User: The target is the bacterial LPS export ABC transporter periplasmic protein LptC.

Target sequence: MTAVSKYRYWLPLLPLLALLAGVYWLDKQVQQEIAVAAGNQRHDPDGIMDNFHATKMDLQGVPRFLLSATQMRHYPDHDTTELDFPRVTMLSSERPPLYVNGNRGNVSSRGDEVLFHENVVVRRDAGGDQSAMTLKTEYLRVLPNQDWVNTDRPVTMFNLNTTVHAIGLEMDNKARTMKLLSQVRSEHHVK

Starting minibinder sequence: DLTIRIYYDDDDDVYVLEIDDGDETVTYTADSAEATMVDDVLIYIFTDDDGDKLIVLLPPLDGDDVKLTITKDDDGNLIINIEELD

Computed backbone of the complex, before any changes:
């Protein structure tokens, strides 16, 4: 028996192995193409909740922050959450509730930032030493853990006797302060 | 009636404070104006080109009668305090 006859046993396997490798490689290309097409062209939610409600408690178990929306959608690609018609209520033992609503919203992955977009309204009813107030803007950022609210967009704030316009606003609810950042224009009327 | 207006005059490049009591209008002009609210009190700070300040304190007003008080602090700043009468 010579070395040539030993080659005869495995020589037919080479084209079969090449075919199997080709099919395997093609299958991987198709699998990757499908995955790339799905990932590149789709931003699909993995969680949808209608009539969404959430409550955040303080360390004493007292509600401090209420969030609701007509729909919540979680997107896994960036770990983001989108809200339709979000509503936030900020509660305090010492102040009337602060209400925030808008047409669209986003919640950060850790739930430490809520963004409001489009027709944003901040409202407080009168109560205690606090007067009623309405503030309108196109964009608002809320940091519930810091009791902080801000925007860099135009704002209009008004109550019964007062109208104030500005570009940008910063509100520190712990300090009970609000800063109007620039281009302030106002009118106050007292009978 | 008392009307207080704050605005920017583009022609003169100044901020304007107008106080109108129905009979007379008093105006003040400044190079800059800042607005802050603390405990629902609006605080306007006007600064002229010498660095002198006029400070206006505007609490929430829902009554008919107000008192306007003008004082000067230890630093020479003018303070306008507007308070509601009973």
């Amino acid at each position: 028996m010579t070395a040539v006859s030993k080659y005869r046993y495995w020589l037919p396997l080479l084209p079969l192995l090449a075919l199997l490798a080709g099919v395997y490689w093609l299958d991987k290309q198709v699998q990757q193409e499908i995955a790339v097409a799905a990932g590149n062209q789709r931003h699909d939610p993995d969680g949808i909740m209608d009539n969404f409600h959430a409550t955040k408690m303080d360390l004493q178990g007292v509600p401090r922050f209420l969030l609701s929306a007509t729909q919540m959608r979680h997107y896994p690609d960036h770990d983001t959450t989108e809200l339709d018609f979000p509503r936030v209520t900020m509660l305090s033992s010492e102040r009337p509730p602060l209400y925030v609503n808008g047409n669209r919203g986003n919640v950060s992955s850790r739930g430490d930032e809520v963004l409001f977009h489009e027709n944003v309204v901040v409202r407080r009813d009168a109560g205690g030493d606090q007067s009623a107030m309405t503030l309108k803007t196109e964009y608002l950022r809320v940091l519930p853990n810091q009791d902080w609210v801000n925007t860099d967009r135009p704002v209009t704030m008004f109550n019964l006797n007062t109208t104030v316009h500005a570009i940008g606003l910063e509100m520190d609810n712990k300090a009970r302060t609000m800063k109007l950042l620039s281009q302030v224009r106002s009118e106050h009327h007292v009978k | 009636d008392l009307t207080i207006r704050i605005y920017y005059d583009d022609d003169d490049d100044v901020y304007v404070l107008e106080i109108d009591d129905g009979d007379e209008t008093v105006t003040y002009t400044a190079d800059s104006a800042e607005a802050t609210m603390v405990d629902d009190v609006l605080i306007y700070i006007f600064t002229d080109d010498d660095g002198d300040k006029l400070i206006v304190l505007l609490p929430p007003l829902d009554g008919d009668d107000v008192k306007l008080t003008i004082t000067k602090d230890d630093d020479g700043n003018l303070i306008i305090n507007i308070e509601e009468l009973d």

Every effect discussed here comes from computed structures and their predicted interfaces, with no experimental confirmation.

Evaluate the binder replacements D1E+L2F+I4R: better, worse or equivalent?

Reply: A far worse binder, by prediction. In the starting design, L2 and I4 pair backbone to backbone with the target's V190 and H188, while D1 rests against its H189 and K191. The mutant has no reliable pose, so the cause is uncertain, though bulk and charge may upset this strand pairing.

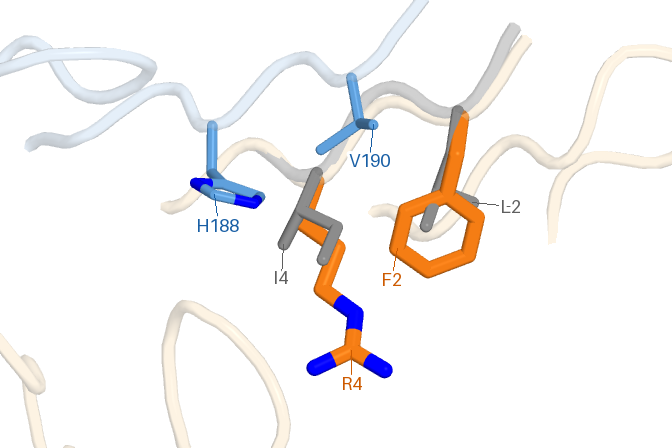
L2F and I4R near the target's H188 and V190, with old side chains gray, new ones orange and target residues blue. These views use one predicted model apiece and draw its polar contacts as dashes; the description keeps to bonds found in a majority of the models.

User: Does A33L+L42F+D62R strengthen binding?

Reply: Yes, it is predicted to, and this mutant becomes the current lead. L42 only grazes the target's M157, T162, V164 and H188, whereas F42 sits firmly against them. L33 reaches the target's V184, which alanine does not, and R62 brushes its D129. Fuller nonpolar packing probably helps, though no replacement is tested alone.

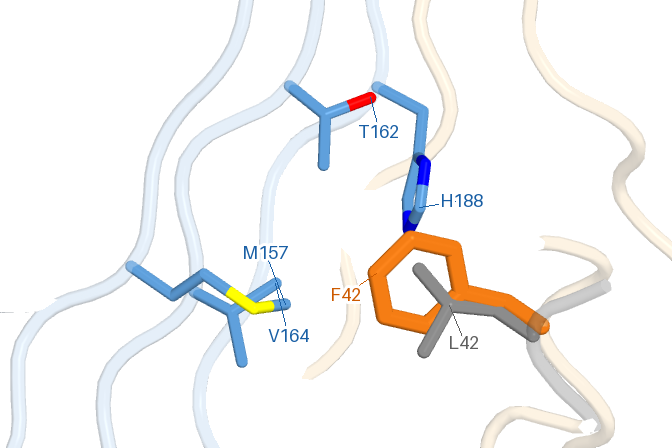
L42F among the target's M157, T162, V164 and H188.

User: Would D1F+L2E+R62Y disrupt binding?

Reply: No, predicted binding looks undisturbed, and the current lead stays. E2 loses leucine's side-chain contact with the target's V190 but keeps the backbone hydrogen bond, and F1 now leans on that valine, perhaps compensating. Y62 settles against the target's S131.

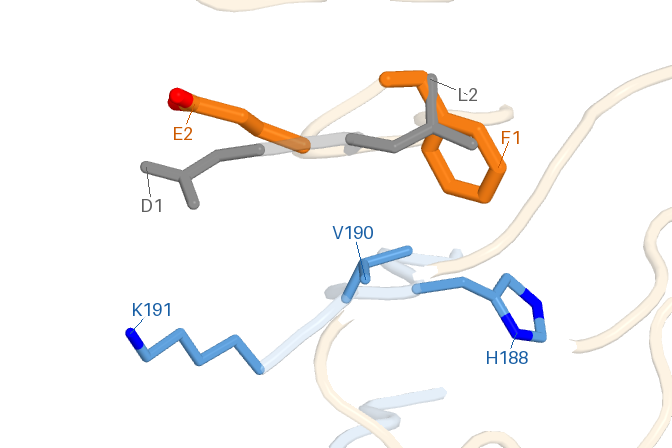
L2E and D1F beside the target's H188, V190 and K191.

User: True or false: the Y44W+R62F+D65E mutant binds less tightly than the current lead.

Reply: True, it is predicted to bind less tightly and is set aside. Y44 hydrogen bonds to the target's S186 and H188. Tryptophan spreads onto the target's L180 and V184 but, lacking the hydroxyl, gives up those bonds, a plausible cost. F62 meets the target's S131, and position 65 makes no lasting contact either way.

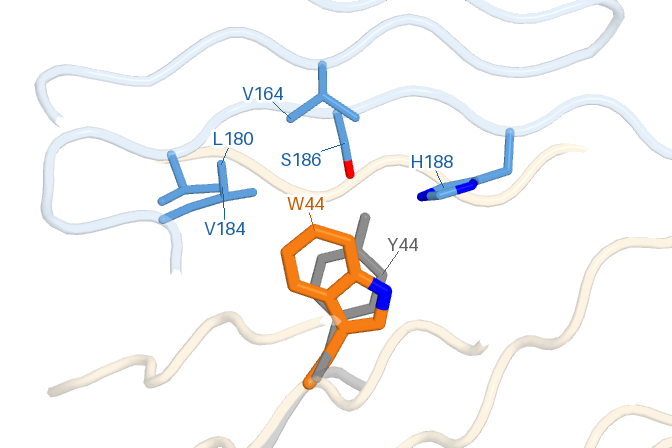
Y44W with the target's L180, V184, S186 and H188.

User: Is R5K+I6Q+A35R likely to strengthen binding?

Reply: No, it is predicted to weaken it greatly, so the current lead stands. There, R5 forms a salt bridge with the target's E187, I6 pairs with its S186 backbone, and A35 nestles against its L180 and V184. The mutant cannot be placed reliably. A long, charged arginine may fit poorly in alanine's nonpolar niche.

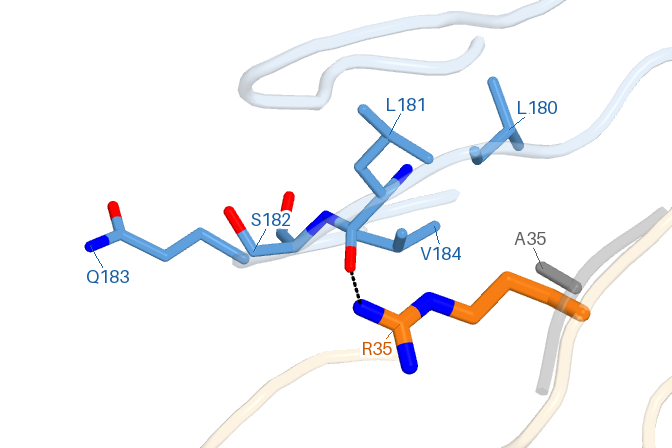
A35R beside the target's L180 through V184.

User: Predict the outcome of F42W+P60V+D64Y on complex formation.

Reply: Complex formation is predicted to be favoured, making this the current lead. W42 trades the target's T162 for its M178 and L180. V60 lies against the target's M133, where proline only skims Q130, and Y64 lightly touches its V190. Added hydrophobic contact may explain the gain, but the credit cannot be divided.

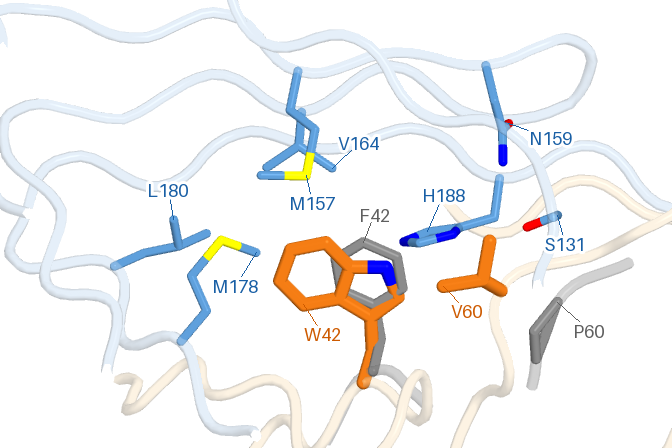
F42W and P60V near the target's S131, M157, V164, M178, L180 and H188.

User: Evaluate L2N+L33F+M37Y: better, worse or equivalent?

Reply: Far worse in the prediction, and it is dropped. N2 adds a hydrogen bond to the target's K191 backbone, F33 still meets its V184, and Y37 exchanges methionine's contact with M133 for the target's M157 and N159. However, the binder's T3 and D39 lose hydrogen bonds to H189 and R176. Larger rings may strain the strand pairing, though the contacts hardly explain so large a drop.

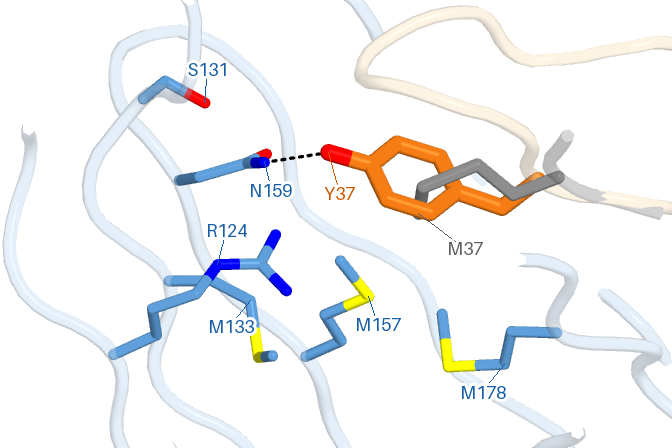
M37Y among the target's M133, M157, N159 and M178.

User: Does L2N+L33E+D40K strengthen binding?

Reply: No, predicted binding gets much weaker, with no dependable pose, and the current lead remains. The leucines that cover the target's V190 and V184 become polar, and D40, which forms a salt bridge with the target's R124, turns positive. Lost packing and charge repulsion are both plausible causes.

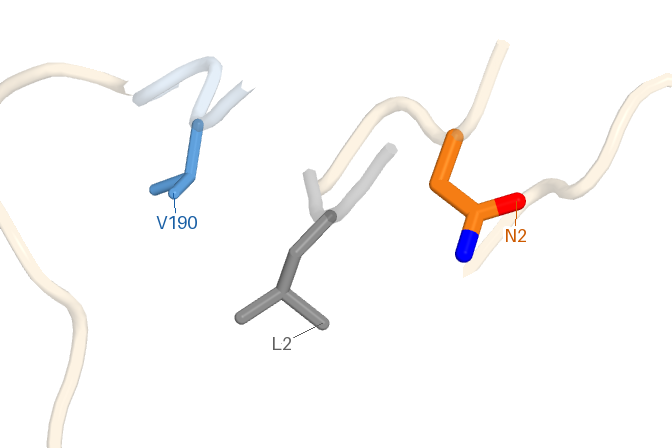
L2N laid onto the current lead's pose, beside the target's V190.

User: Would A35Q+T36N+D65P disrupt binding?

Reply: Yes, binding is predicted to be severely disrupted, so none of these is kept. Q35 still touches the target's L180 and V184, but loses alanine's backbone-to-backbone bond with L180, and the binder's L33 comes away from V184. Positions 36 and 65 have only faint contacts before and after. As with arginine, this suggests little room at position 35.

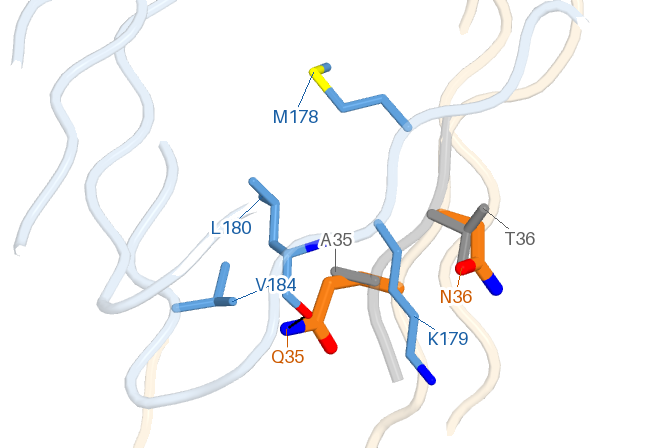
A35Q and T36N alongside the target's M178, K179, L180 and V184.

User: True or false: the Y15I+W42F mutant binds less tightly than the current lead.

Reply: False; it is predicted to bind more tightly and becomes the current lead. F42 regains the target's T162 while letting go of M178 and L180. I15 has no lasting target contact, where tyrosine grazes Q183 and V184, and the binder's T36 returns to the target's K179. Tryptophan is evidently dispensable, but the gain could come from either replacement.

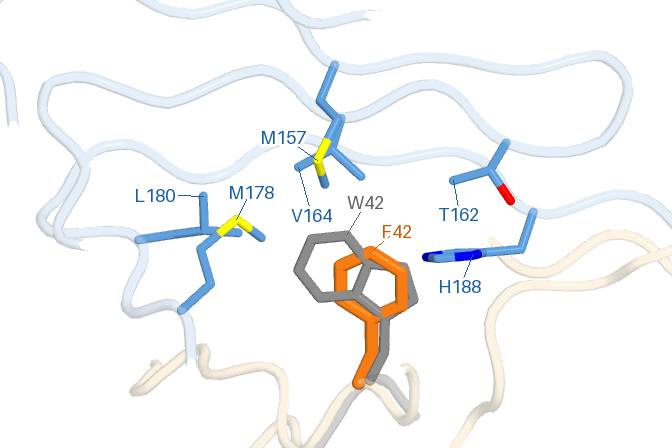
W42F with the target's M157, T162, V164, M178, L180 and H188.

User: Is V60P+Y64D likely to strengthen binding?

Reply: No, it is expected to weaken it, so V60 and Y64 stay. Proline loses valine's contact with the target's M133, and the binder's neighbouring L61 slips off N161 and H188. Position 64 is marginal with either residue. Undoing both supports their joint value, probably through how this loop sits.

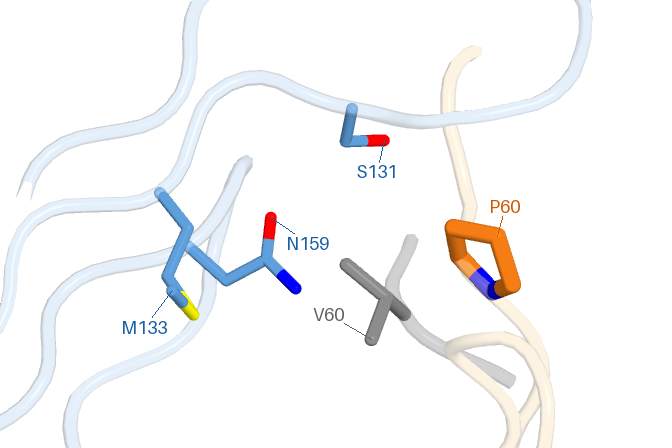
V60P near the target's S131, M133 and N159.

User: Predict the outcome of A35L+R62N+G63Q on complex formation.

Reply: Complex formation is predicted to be strongly disfavoured, and the current lead holds. L35 keeps alanine's contacts with the target's L180 and V184, so any crowding is only inferred. R62 forms a salt bridge with the target's D129 in the current lead, which N62 exchanges for a hydrogen bond to S131. Q63 remains peripheral, and the binder's L61 again loses N161 and H188.

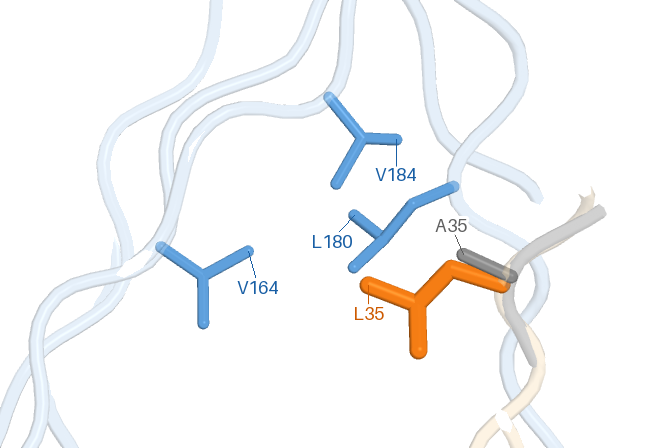
A35L against the target's V164, L180 and V184.

User: Evaluate I4G+I6E+V60L: better, worse or equivalent?

Reply: A far worse binder is predicted, in a shifted pose, and it is not kept. G4 and E6 lose the backbone bonds to the target's H188 and S186. E6 forms a salt bridge with the target's R185 but sits near its like-charged E187, and L60 moves from M133 to the target's S131 and T162. Isoleucine favours strands far more than glycine does, so the pairing probably frays.

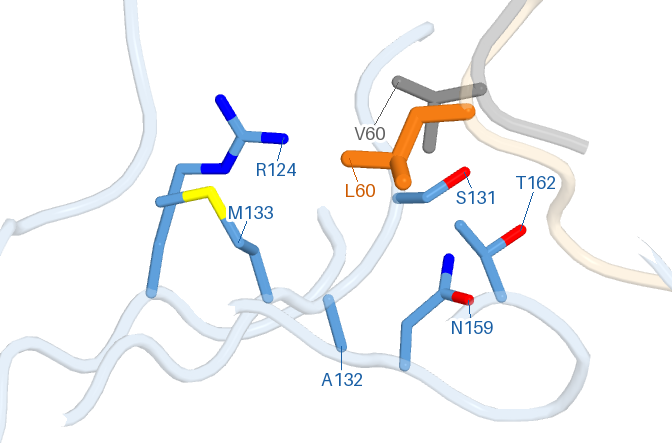
V60L near the target's S131, M133 and T162.

User: Does D1M+D39E+R62Y strengthen binding?

Reply: No, modelled binding gets weaker, leaving the current lead in place. M1 loses the target's K191, E39 keeps the backbone bond to its R176 but not the salt bridge, and Y62 swaps the D129 salt bridge for contact with the target's L160. The binder's V60 and L61 lose contacts too. Charge pairing may matter here, although Y62 is tolerated in an earlier mutant, where arginine has no salt bridge to lose.

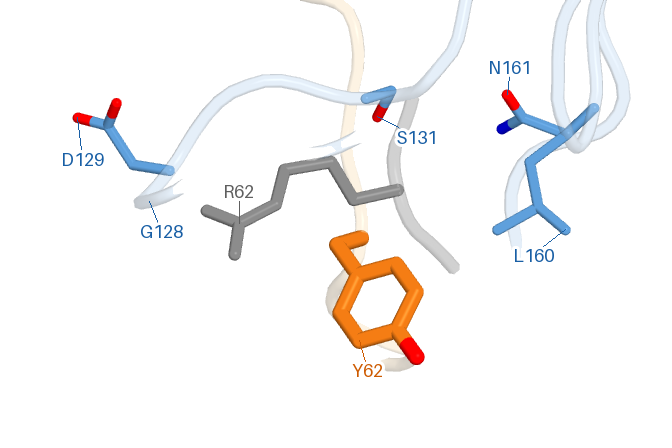
R62Y near the target's D129, S131, L160 and N161.

User: Would Y44W+L61M disrupt binding?

Reply: Yes, predicted binding suffers, and the current lead is retained. W44 again forfeits the hydrogen bonds to the target's S186 and H188, and the binder's F42 loses T162. M61 keeps the target's N161 but trades H188 for V190. Both W44 mutants fare worse, which hints that tyrosine's hydroxyl matters.

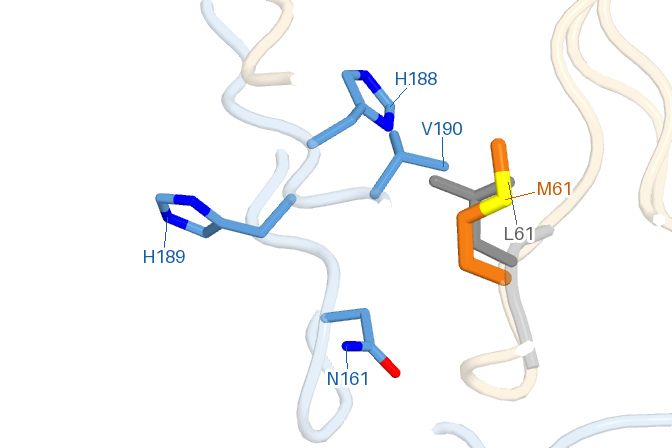
L61M with the target's N161, H188 and V190.

User: True or false: the L61A+R62Q+G63E mutant binds less tightly than the current lead.

Reply: True, the prediction is looser binding, so it is passed over. Alanine appears too short to maintain leucine's contacts with the target's N161 and H188. Q62 rests on the target's V190 instead of pairing with D129, and E63 only brushes its K191. The loop thus loses both packing and a salt bridge, and either could be responsible.

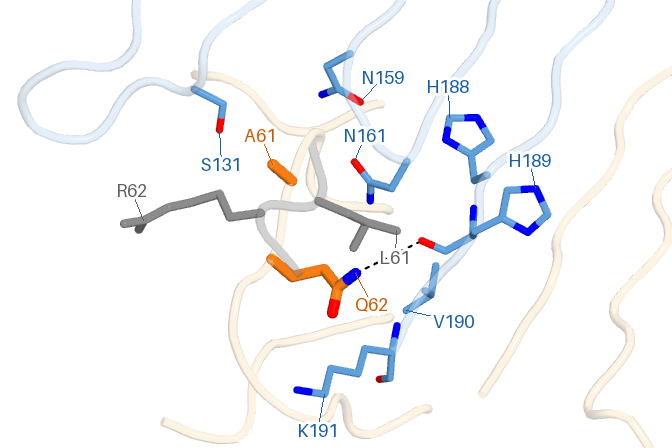
L61A and R62Q near the target's S131, N161, H188, V190 and K191.

User: Is D1F+D40N likely to strengthen binding?

Reply: No, it is predicted to weaken it, and the current lead is unchanged. Neutral N40 hydrogen bonds to the target's Q130 and D129 backbone but loses the salt bridge with R124. F1 loses aspartate's close contact with the target's H189 and K191. Since F1 is tolerated in an earlier mutant, the missing charge at position 40 is the likelier cause.

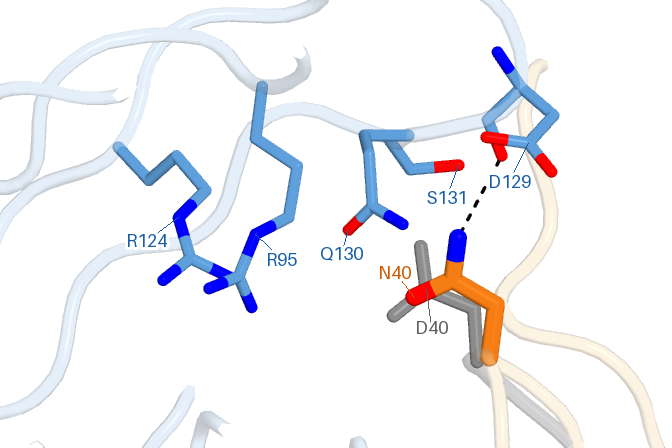
D40N among the target's R124, D129, Q130 and S131.

User: Which design is best overall?

Reply: The current lead, carrying Y15I+A33L+L42F+P60V+D62R+D64Y. It is predicted to bind far better than the starting design, with a confidently modelled interface.

Final sequence: DLTIRIYYDDDDDVIVLEIDDGDETVTYTADSLEATMVDDVFIYIFTDDDGDKLIVLLPVLRGYDVKLTITKDDDGNLIINIEELD

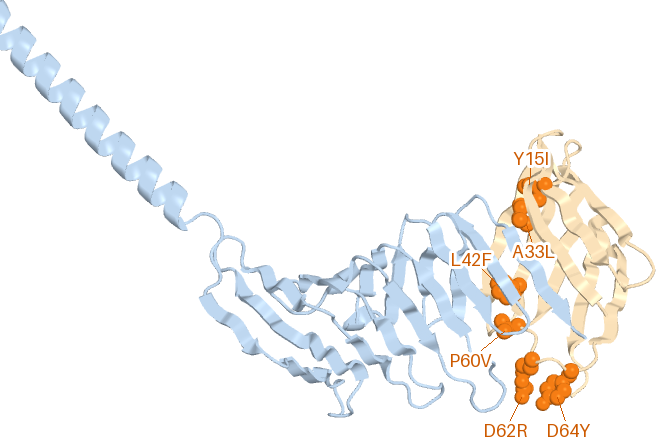
The final complex, with the target pale blue, the binder pale orange and side chains that differ from the start as orange spheres.

User: What does this target want from a binder?

Reply: The predictions favour backbone pairing along two target strands: binder positions 2, 4 and 6 with V190, H188 and S186, and positions 35, 37 and 39 with L180, M178 and R176. Strand-forming isoleucines suit positions 4 and 6, small alanine suits 35, and flexible methionine suits 37.

They also favour nonpolar packing, with the binder's F42 against the target's M157, T162, V164 and H188, L33 on V184, V60 on M133, and L61 on N161 and H188. Tyrosine at 44 supplies hydrogen bonds to the target's S186 and H188. Around these, the binder's D39 and D40 complement the target's R176 and R124, while its R5 and R62 complement E187 and D129.

Mutants that enlarge position 35, put glycine or polar residues at 4 or 6, place tryptophan at 44, or remove the negative charge at 40 are all predicted to bind worse. These replacements always come with others, so the case for avoiding each is an inference.